Nanobody mutations against a Pseudomonadota cupin domain-containing protein

The target is a cupin domain-containing protein from Pseudomonadota.

Target sequence: MSTPNPTQADHGTTAPRAFIAPAQLMNWNDLPREKMRPGIERAGFGGDHVLCQFAWVQPGATLRPHSHDFDQLVVVVEGECIFHVGGVPHACRPGSLLRVPPHTEHYIEVVGDKPVFEIDLFAPVREDYAHLMDHQREPAA

Starting nanobody, numbered sequentially along the chain: QVQLVESGGGLVQAGGSLRLSCAASGFTFRILMIAWYRQAPGKEREWVAAILYDFDIPKYADSVKGRFTISRDNAKNTVYLQMNSLKPEDTAVYYCYVERLSNYWGQGTQVTVSA

This is the structural model for those sequences.
Amino acid sequence: MSTPNPTQADHGTTAPRAFIAPAQLMNWNDLPREKMRPGIERAGFGGDHVLCQFAWVQPGATLRPHSHDFDQLVVVVEGECIFHVGGVPHACRPGSLLRVPPHTEHYIEVVGDKPVFEIDLFAPVREDYAHLMDHQREPAA
Amino acid sequence: QVQLVESGGGLVQAGGSLRLSCAASGFTFRILMIAWYRQAPGKEREWVAAILYDFDIPKYADSVKGRFTISRDNAKNTVYLQMNSLKPEDTAVYYCYVERLSNYWGQGTQVTVSA
Repeated sequence: MSTPNPTQADHGTTAPRAFIAPAQLMNWNDLPREKMRPGIERAGFGGDHVLCQFAWVQPGATLRPHSHDFDQLVVVVEGECIFHVGGVPHACRPGSLLRVPPHTEHYIEVVGDKPVFEIDLFAPVREDYAHLMDHQREPAA
Repeated sequence: QVQLVESGGGLVQAGGSLRLSCAASGFTFRILMIAWYRQAPGKEREWVAAILYDFDIPKYADSVKGRFTISRDNAKNTVYLQMNSLKPEDTAVYYCYVERLSNYWGQGTQVTVSA
């Protein structure tokens, strides 16, 4: 049996993305964490159009400059650090907000002896980070 | 009443030295970092050096590493920029700058996540 009106489907896409359940309440302390590198753990929470990456960065963690094609908003929740953006240091503490423009090299440097907890916001959802939202999807029955 | 007062500029020959001072006063918030920027005629302003105030950690642009030294006097709320081995390309107006928590997104507001 043919599907009704298949030519109105997503032209140029092979399949829709998996849907996140409509409403979800969680606490970032309960999110599953993955280790990226020694001294860096992360977790994710998001929806169809936005991703929050949560990062816990220890003093002395390896610094990895990187850039990407989209805006990144950073929220520092705990600890003190320097965000290097385009070679310019920005001192951050709890409550700091930082916009990282597209195509701009950046990395974090923890200062002092306390870990940093920070949140990175991305829209649209980064495909390379989408696995961080796997815990939000219902398993198959 | 917030004031940043730069001093110590002048004319010097290549290879010479100057010491700049930045006196900071009137702030009602904790200073995180004091920085020096410079702007040559016809060019965009560029970052030169910074000191993370509470940590006393200096940072430098690559173009000045090994020649410039930033420091502060804890008692005077003053930051110094010692410039040695000066080159003609160092010619610029030098500005003292304080980055505020809300500076990137606007004036005077720390984003407060209310309960």

All structures and binding outcomes here come from computational prediction, not from measurement.

Trial 1. The starting design, the first reference, receives R30→P + M33→V + F55→L. In CDR1, R30 forms a salt bridge with target E80 and lies near the like-charged target R93, while M33 rests on target P89, H90 and A91. In CDR2, F55 covers target E80, V111 and G112. The set is predicted to destabilize the complex and is dropped. No reliable binding mode emerges, perhaps because three contacting side chains shrink at once.

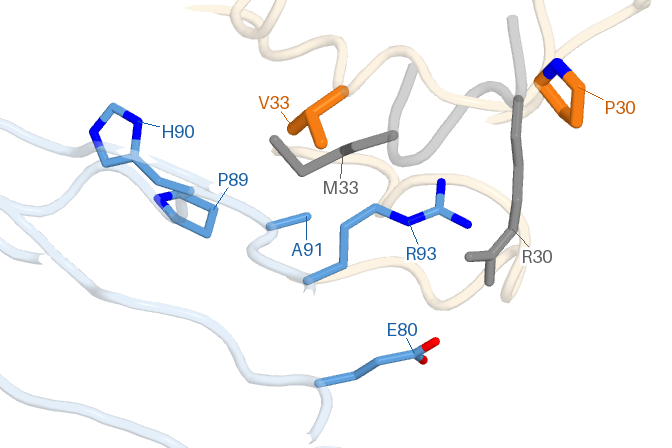
M33→V and R30→P near target E80, P89, H90, A91 and R93, with old side chains gray, new ones orange and target residues blue. Throughout, dashed lines are the polar contacts of just the one model drawn; some don't hold up in repeat predictions, and the text doesn't count them.

Trial 2. The mutations are R30→G + L52→Y + Y104→W. R30 pairs with target E80, L52 in CDR2 touches target I82, and Y104 in CDR3 has no lasting contact. Computed binding is about unchanged, so the reference stays. Y52 hydrogen-bonds to target E80 and reaches I82, A91 and V111, while G30 only grazes target R93 and W104 stays clear. The tyrosine's gains may offset the lost salt bridge.

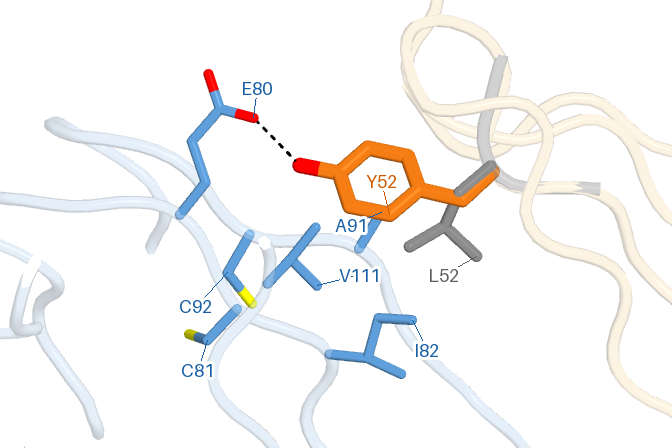
L52→Y among target E80, I82, A91 and V111.

Trial 3. Next comes I31→V + A50→Y + L101→I. A50 in CDR2 just brushes target P89, while I31 in CDR1 and L101 in CDR3 make no steady contact. Computed binding goes down, and the set is discarded. The nanobody cannot be placed with confidence. Tyrosine may be too bulky for the space beside target P89, though it is not tested alone.

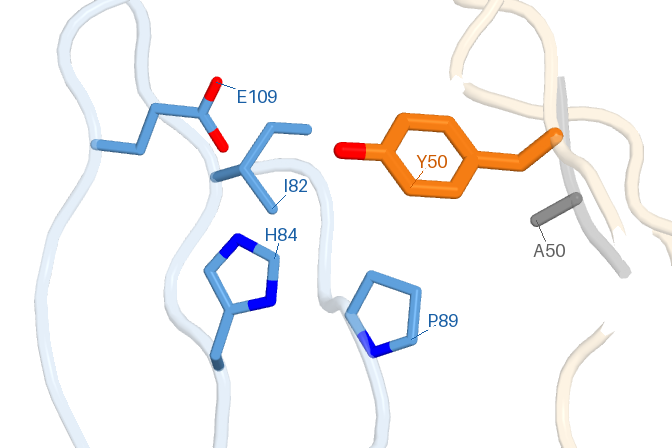
A50→Y beside target I82, H84, P89 and E109.

Trial 4. I34→T + P58→N + L101→S puts polar side chains at one position in each CDR, none in regular contact with the target. This is predicted to destabilize the complex, and the reference stands. The binding mode becomes uncertain, which the contacts do not explain.

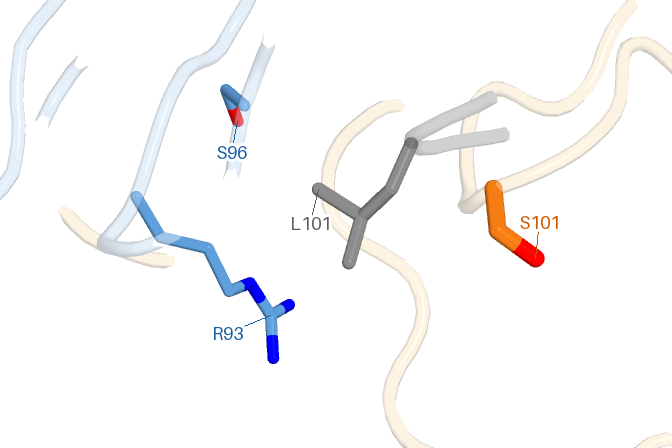
L101→S with target R93 and S96, the variant overlaid on the earlier design's pose.

Trial 5. The mutations are R30→Q + L32→M + Y53→F. R30 sits between target E80 and R93, L32 in CDR1 lies against target A91 and R93, and Y53 in CDR2 has no steady partner. Computed binding goes up, making this the new reference. Q30 makes a backbone hydrogen bond with target R93, M32 adds target C92 to the leucine's contacts, and F53 stays off the interface. Relief of the arginine–arginine repulsion and the reach of a flexible methionine may together outweigh the lost salt bridge.

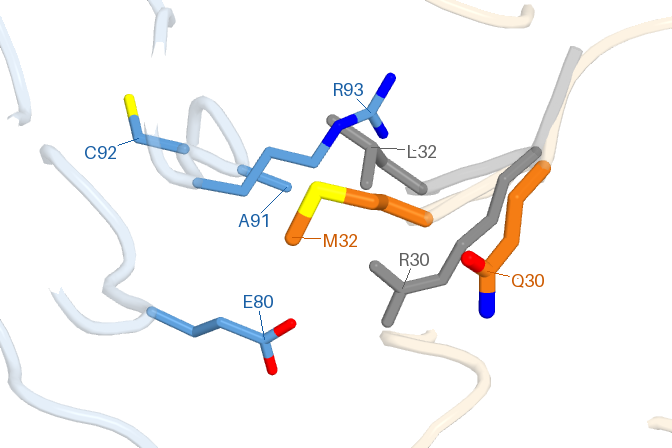
L32→M and R30→Q with target E80, A91, C92 and R93.

Trial 6. The reference receives D54→I + P58→T + R100→S. D54 in CDR2 is close to target E80, another negative charge, while P58 and R100 have no stable contact. The combination is predicted to stabilize the complex and is carried forward. I54 settles on target A91, and T58 and S100 remain uninvolved. L52 gains target P89 and A91, and F55 gains C81, although Q30 loses its hydrogen bond and M33 leaves target A91. Replacing a repelled carboxylate with a hydrophobic group plausibly seats CDR2 better, but the other two mutations may contribute.

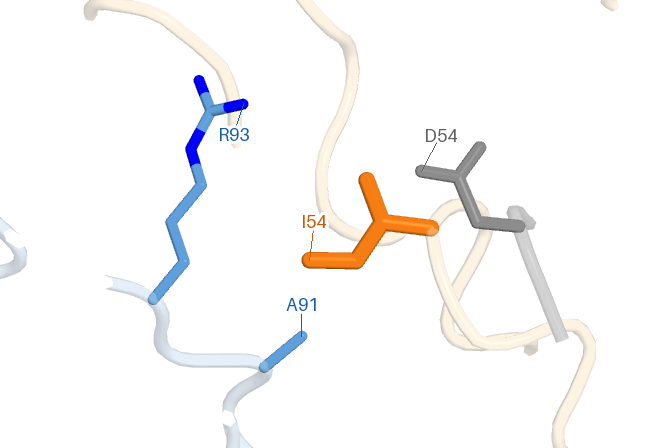
D54→I near target A91 and R93, the old binder overlaid on the new pose.

Trial 7. F55→I + I57→W + K59→N reworks CDR2. F55 now spans target E80, C81, I82, A91 and V111, and I57 touches target I82 and V111. K59 lies along target P89 and forms a salt bridge with E109. Computed binding goes down, so none is kept. I55 retains only target V111, and N59 scarcely reaches target H84. W57 meets target I82, P89 and E109, hydrogen-bonding to the last. The nanobody shifts: M33 regains target A91, but L52 and I54 lose it, and L52 also leaves P89. The tryptophan apparently cannot make up for these losses.

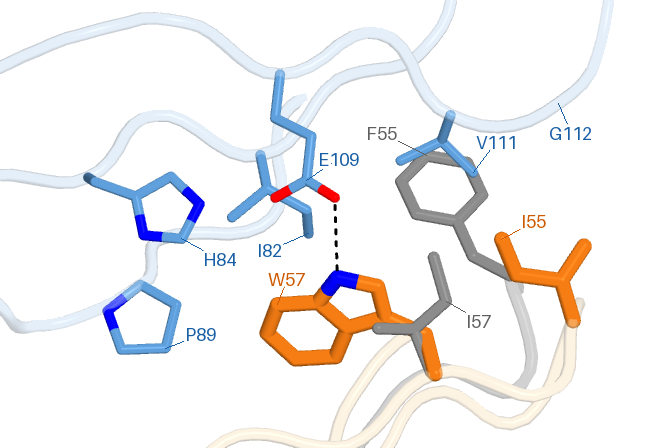
F55→I and I57→W with target I82, P89, E109 and V111, the old binder overlaid on the new pose.

Trial 8. The mutations are M32→Y + M33→F + I57→Q. M32 contacts target A91 and R93, M33 only skims target P89, and I57 rests on target I82 and V111. The set is predicted to destabilize the complex severely and is dropped. No dependable arrangement is found. Two adjacent rings may crowd the target strand, and glutamine is probably a poor partner for isoleucine and valine.

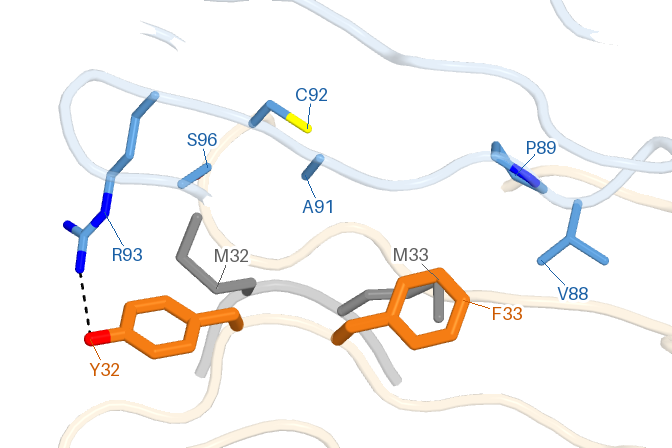
M32→Y and M33→F facing target P89, A91, C92 and R93.

Trial 9. Q30→R + M32→L + I54→D restores three starting residues. Q30 lightly touches target R93, M32 lies on target A91 and R93, and I54 also meets A91. Computed binding goes down sharply, and the reference is retained. The placement is uncertain, possibly because both like-charge pairings can return. The starting design does dock with these residues, so context seems to matter too. Still, the mutations kept at 53, 58 and 100 are not enough by themselves to sustain the predicted gains.

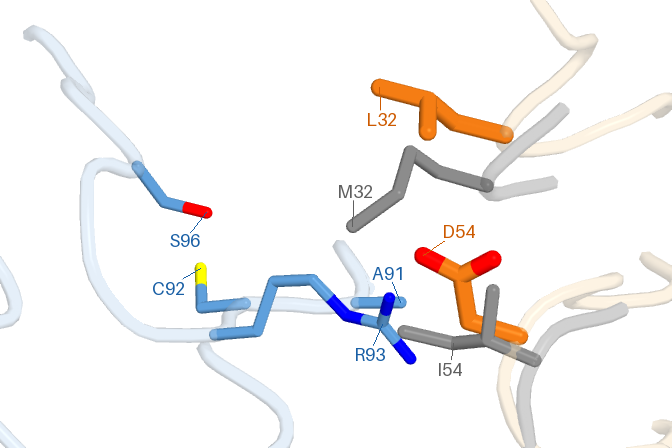
I54→D and M32→L near target A91, C92 and R93.

Trial 10. Next is L52→I + I54→F + K59→R. L52 nestles against target I82, P89 and A91, I54 touches target A91, and K59 pairs with target E109 across P89. A large destabilization of the complex is predicted, so the set is discarded. No binding mode is well supported. Each mutation preserves hydrophobicity or charge, which suggests that shape matters here.

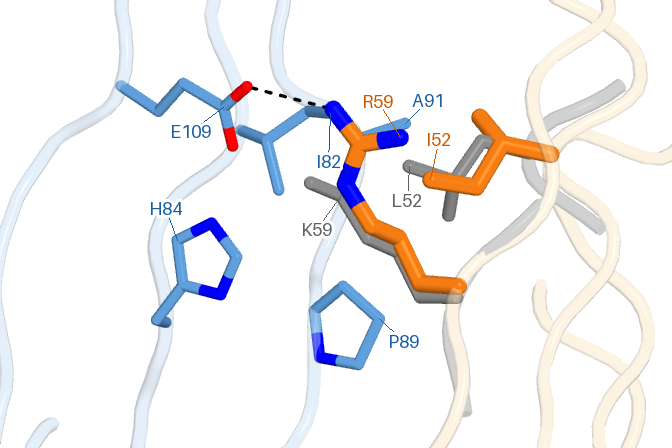
K59→R and L52→I with target I82, P89, A91 and E109.

Trial 11. The mutations are M32→I + I57→F + K59→N. M32 contacts target A91 and R93, I57 target I82 and V111, and K59 target P89 and E109. Computed binding goes down, leaving the reference in place. I32 keeps only target A91, and F57 trades target V111 for H84 and P89. N59 still touches target P89 and hydrogen-bonds to the G87 backbone. A50 gains target P89 as framework W47 loses it, and F55 leaves target C81. The neutral hydrogen bond may be a poor exchange for the salt bridge.

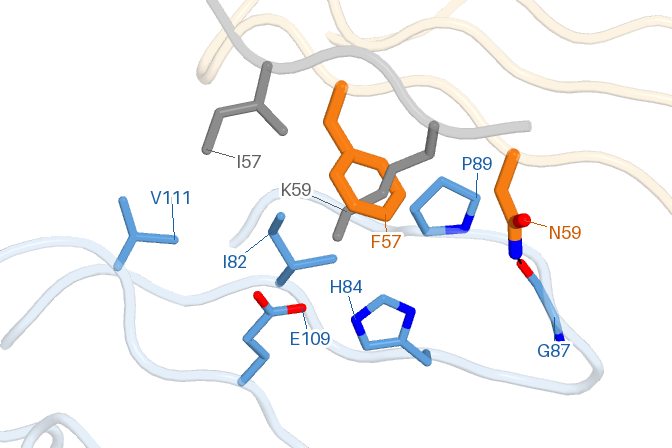
I57→F and K59→N among target I82, H84, G87, P89 and E109.

Trial 12. The reference receives I54→L + F55→Y + K59→R. I54 sits on target A91, F55 covers the patch around target I82, and K59 pairs with target E109. This is predicted to destabilize the complex greatly and is not kept. R59 preserves the lysine's contacts, but L54 moves to target E80 and Y55 has no steady contact at all. L52 also loses target P89, and I57 loses I82. The trouble thus seems to lie at 54 and 55, perhaps because the patch cannot accommodate the added hydroxyl.

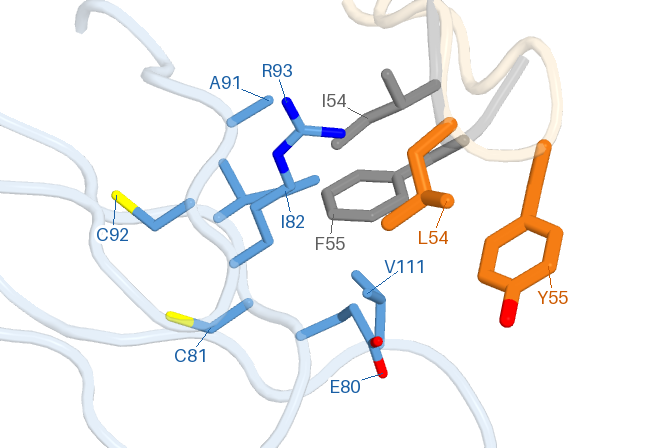
F55→Y and I54→L near target E80, I82, A91 and V111.

Trial 13. The mutations are M32→L + L52→V + E99→V. M32 touches target A91 and R93, and L52 target I82, P89 and A91. In CDR3, E99 lies against target H90 and hydrogen-bonds to it. Computed binding goes down steeply, and the set is dropped. The nanobody finds no convincing position. Valine cannot make that hydrogen bond at 99 and may be too short at 52, but these effects are not separated.

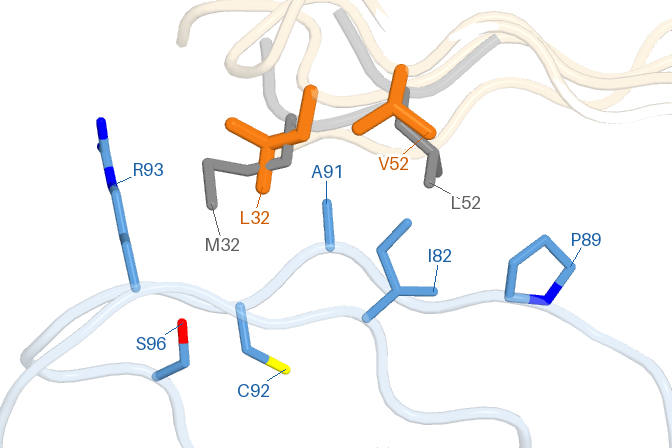
L52→V and M32→L with target I82, P89, A91 and R93.

Trial 14. F29→S + L101→A trims hydrophobic side chains in CDR1 and CDR3, neither in steady contact with the target. The pair is predicted to stabilize the complex and becomes the reference. S29 and A101 also stay off the target, so the contacts do not account for the gain.

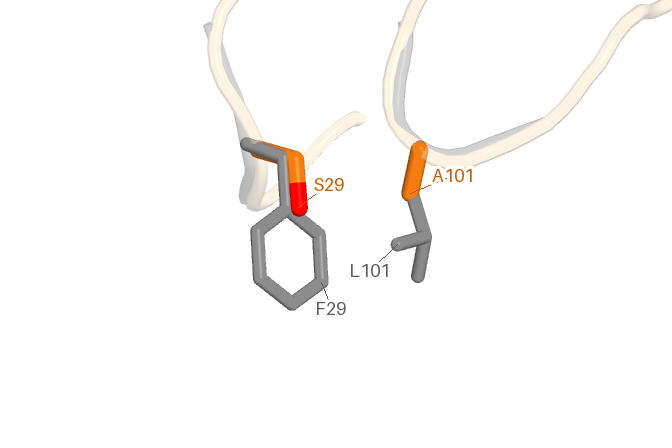
F29→S and L101→A, with no target residue close enough to be drawn.

Trial 15. The mutations are F55→I + K59→N. F55 covers target E80, C81, I82, A91 and V111, while K59 contacts target P89 and E109. Computed binding goes down by a wide margin, and the reference stays. I55 again holds only target V111, and N59 meets target P89 and the G87 backbone. A50 gains target P89, but Q30 loses target R93 and I54 loses A91. Giving up both the broad ring and the salt bridge is the likely cost, with neither share isolated.

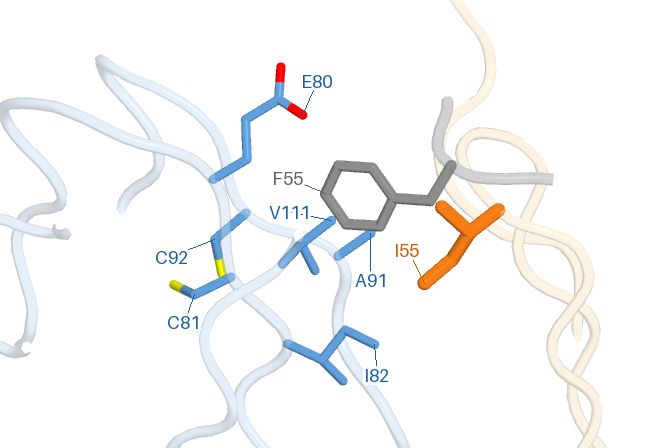
F55→I beside target E80, C81, I82, A91 and V111.

The best design comes from trial 14 and carries F29→S + R30→Q + L32→M + Y53→F + D54→I + P58→T + R100→S + L101→A. Its interface is modelled with confidence, and its predicted binding is far better than at the start.

Final sequence: QVQLVESGGGLVQAGGSLRLSCAASGFTSQIMMIAWYRQAPGKEREWVAAILFIFDITKYADSVKGRFTISRDNAKNTVYLQMNSLKPEDTAVYYCYVESASNYWGQGTQVTVSA

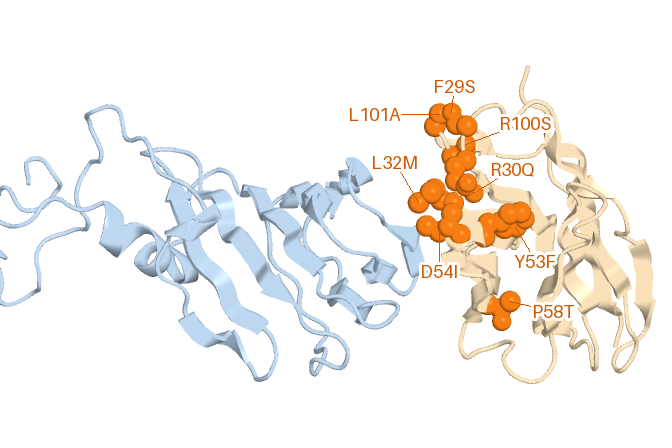
The whole final complex, with the target pale blue, the binder pale orange and side chains that differ from the start as orange spheres.

The predictions favor a binder that covers the target's exposed strands, around I82 and from V88 to A91, with well-fitted hydrophobic side chains. CDR2 supplies most of them: leucine at 52, isoleucine at 54 and phenylalanine at 55, whose ring extends to the target's loop residues E80 and V111. Framework W47 covers target G87 to P89, and uncharged Q30 and M32 lie against target R93. Two polar contacts complete the interface: a positive side chain at 59 for target E109, and a hydrogen-bonding glutamate at 99 for target H90.

Since mutations come in groups, the cautions for single positions are inferences. The predictions disfavor like charges beside target E80 and R93, added bulk at binder positions 33 and 50, and asparagine at 59. They also disfavor β-branched residues at 52, although tyrosine is tolerated there in the starting background. Every set that replaces F55, whether with leucine, isoleucine or tyrosine, lowers computed binding.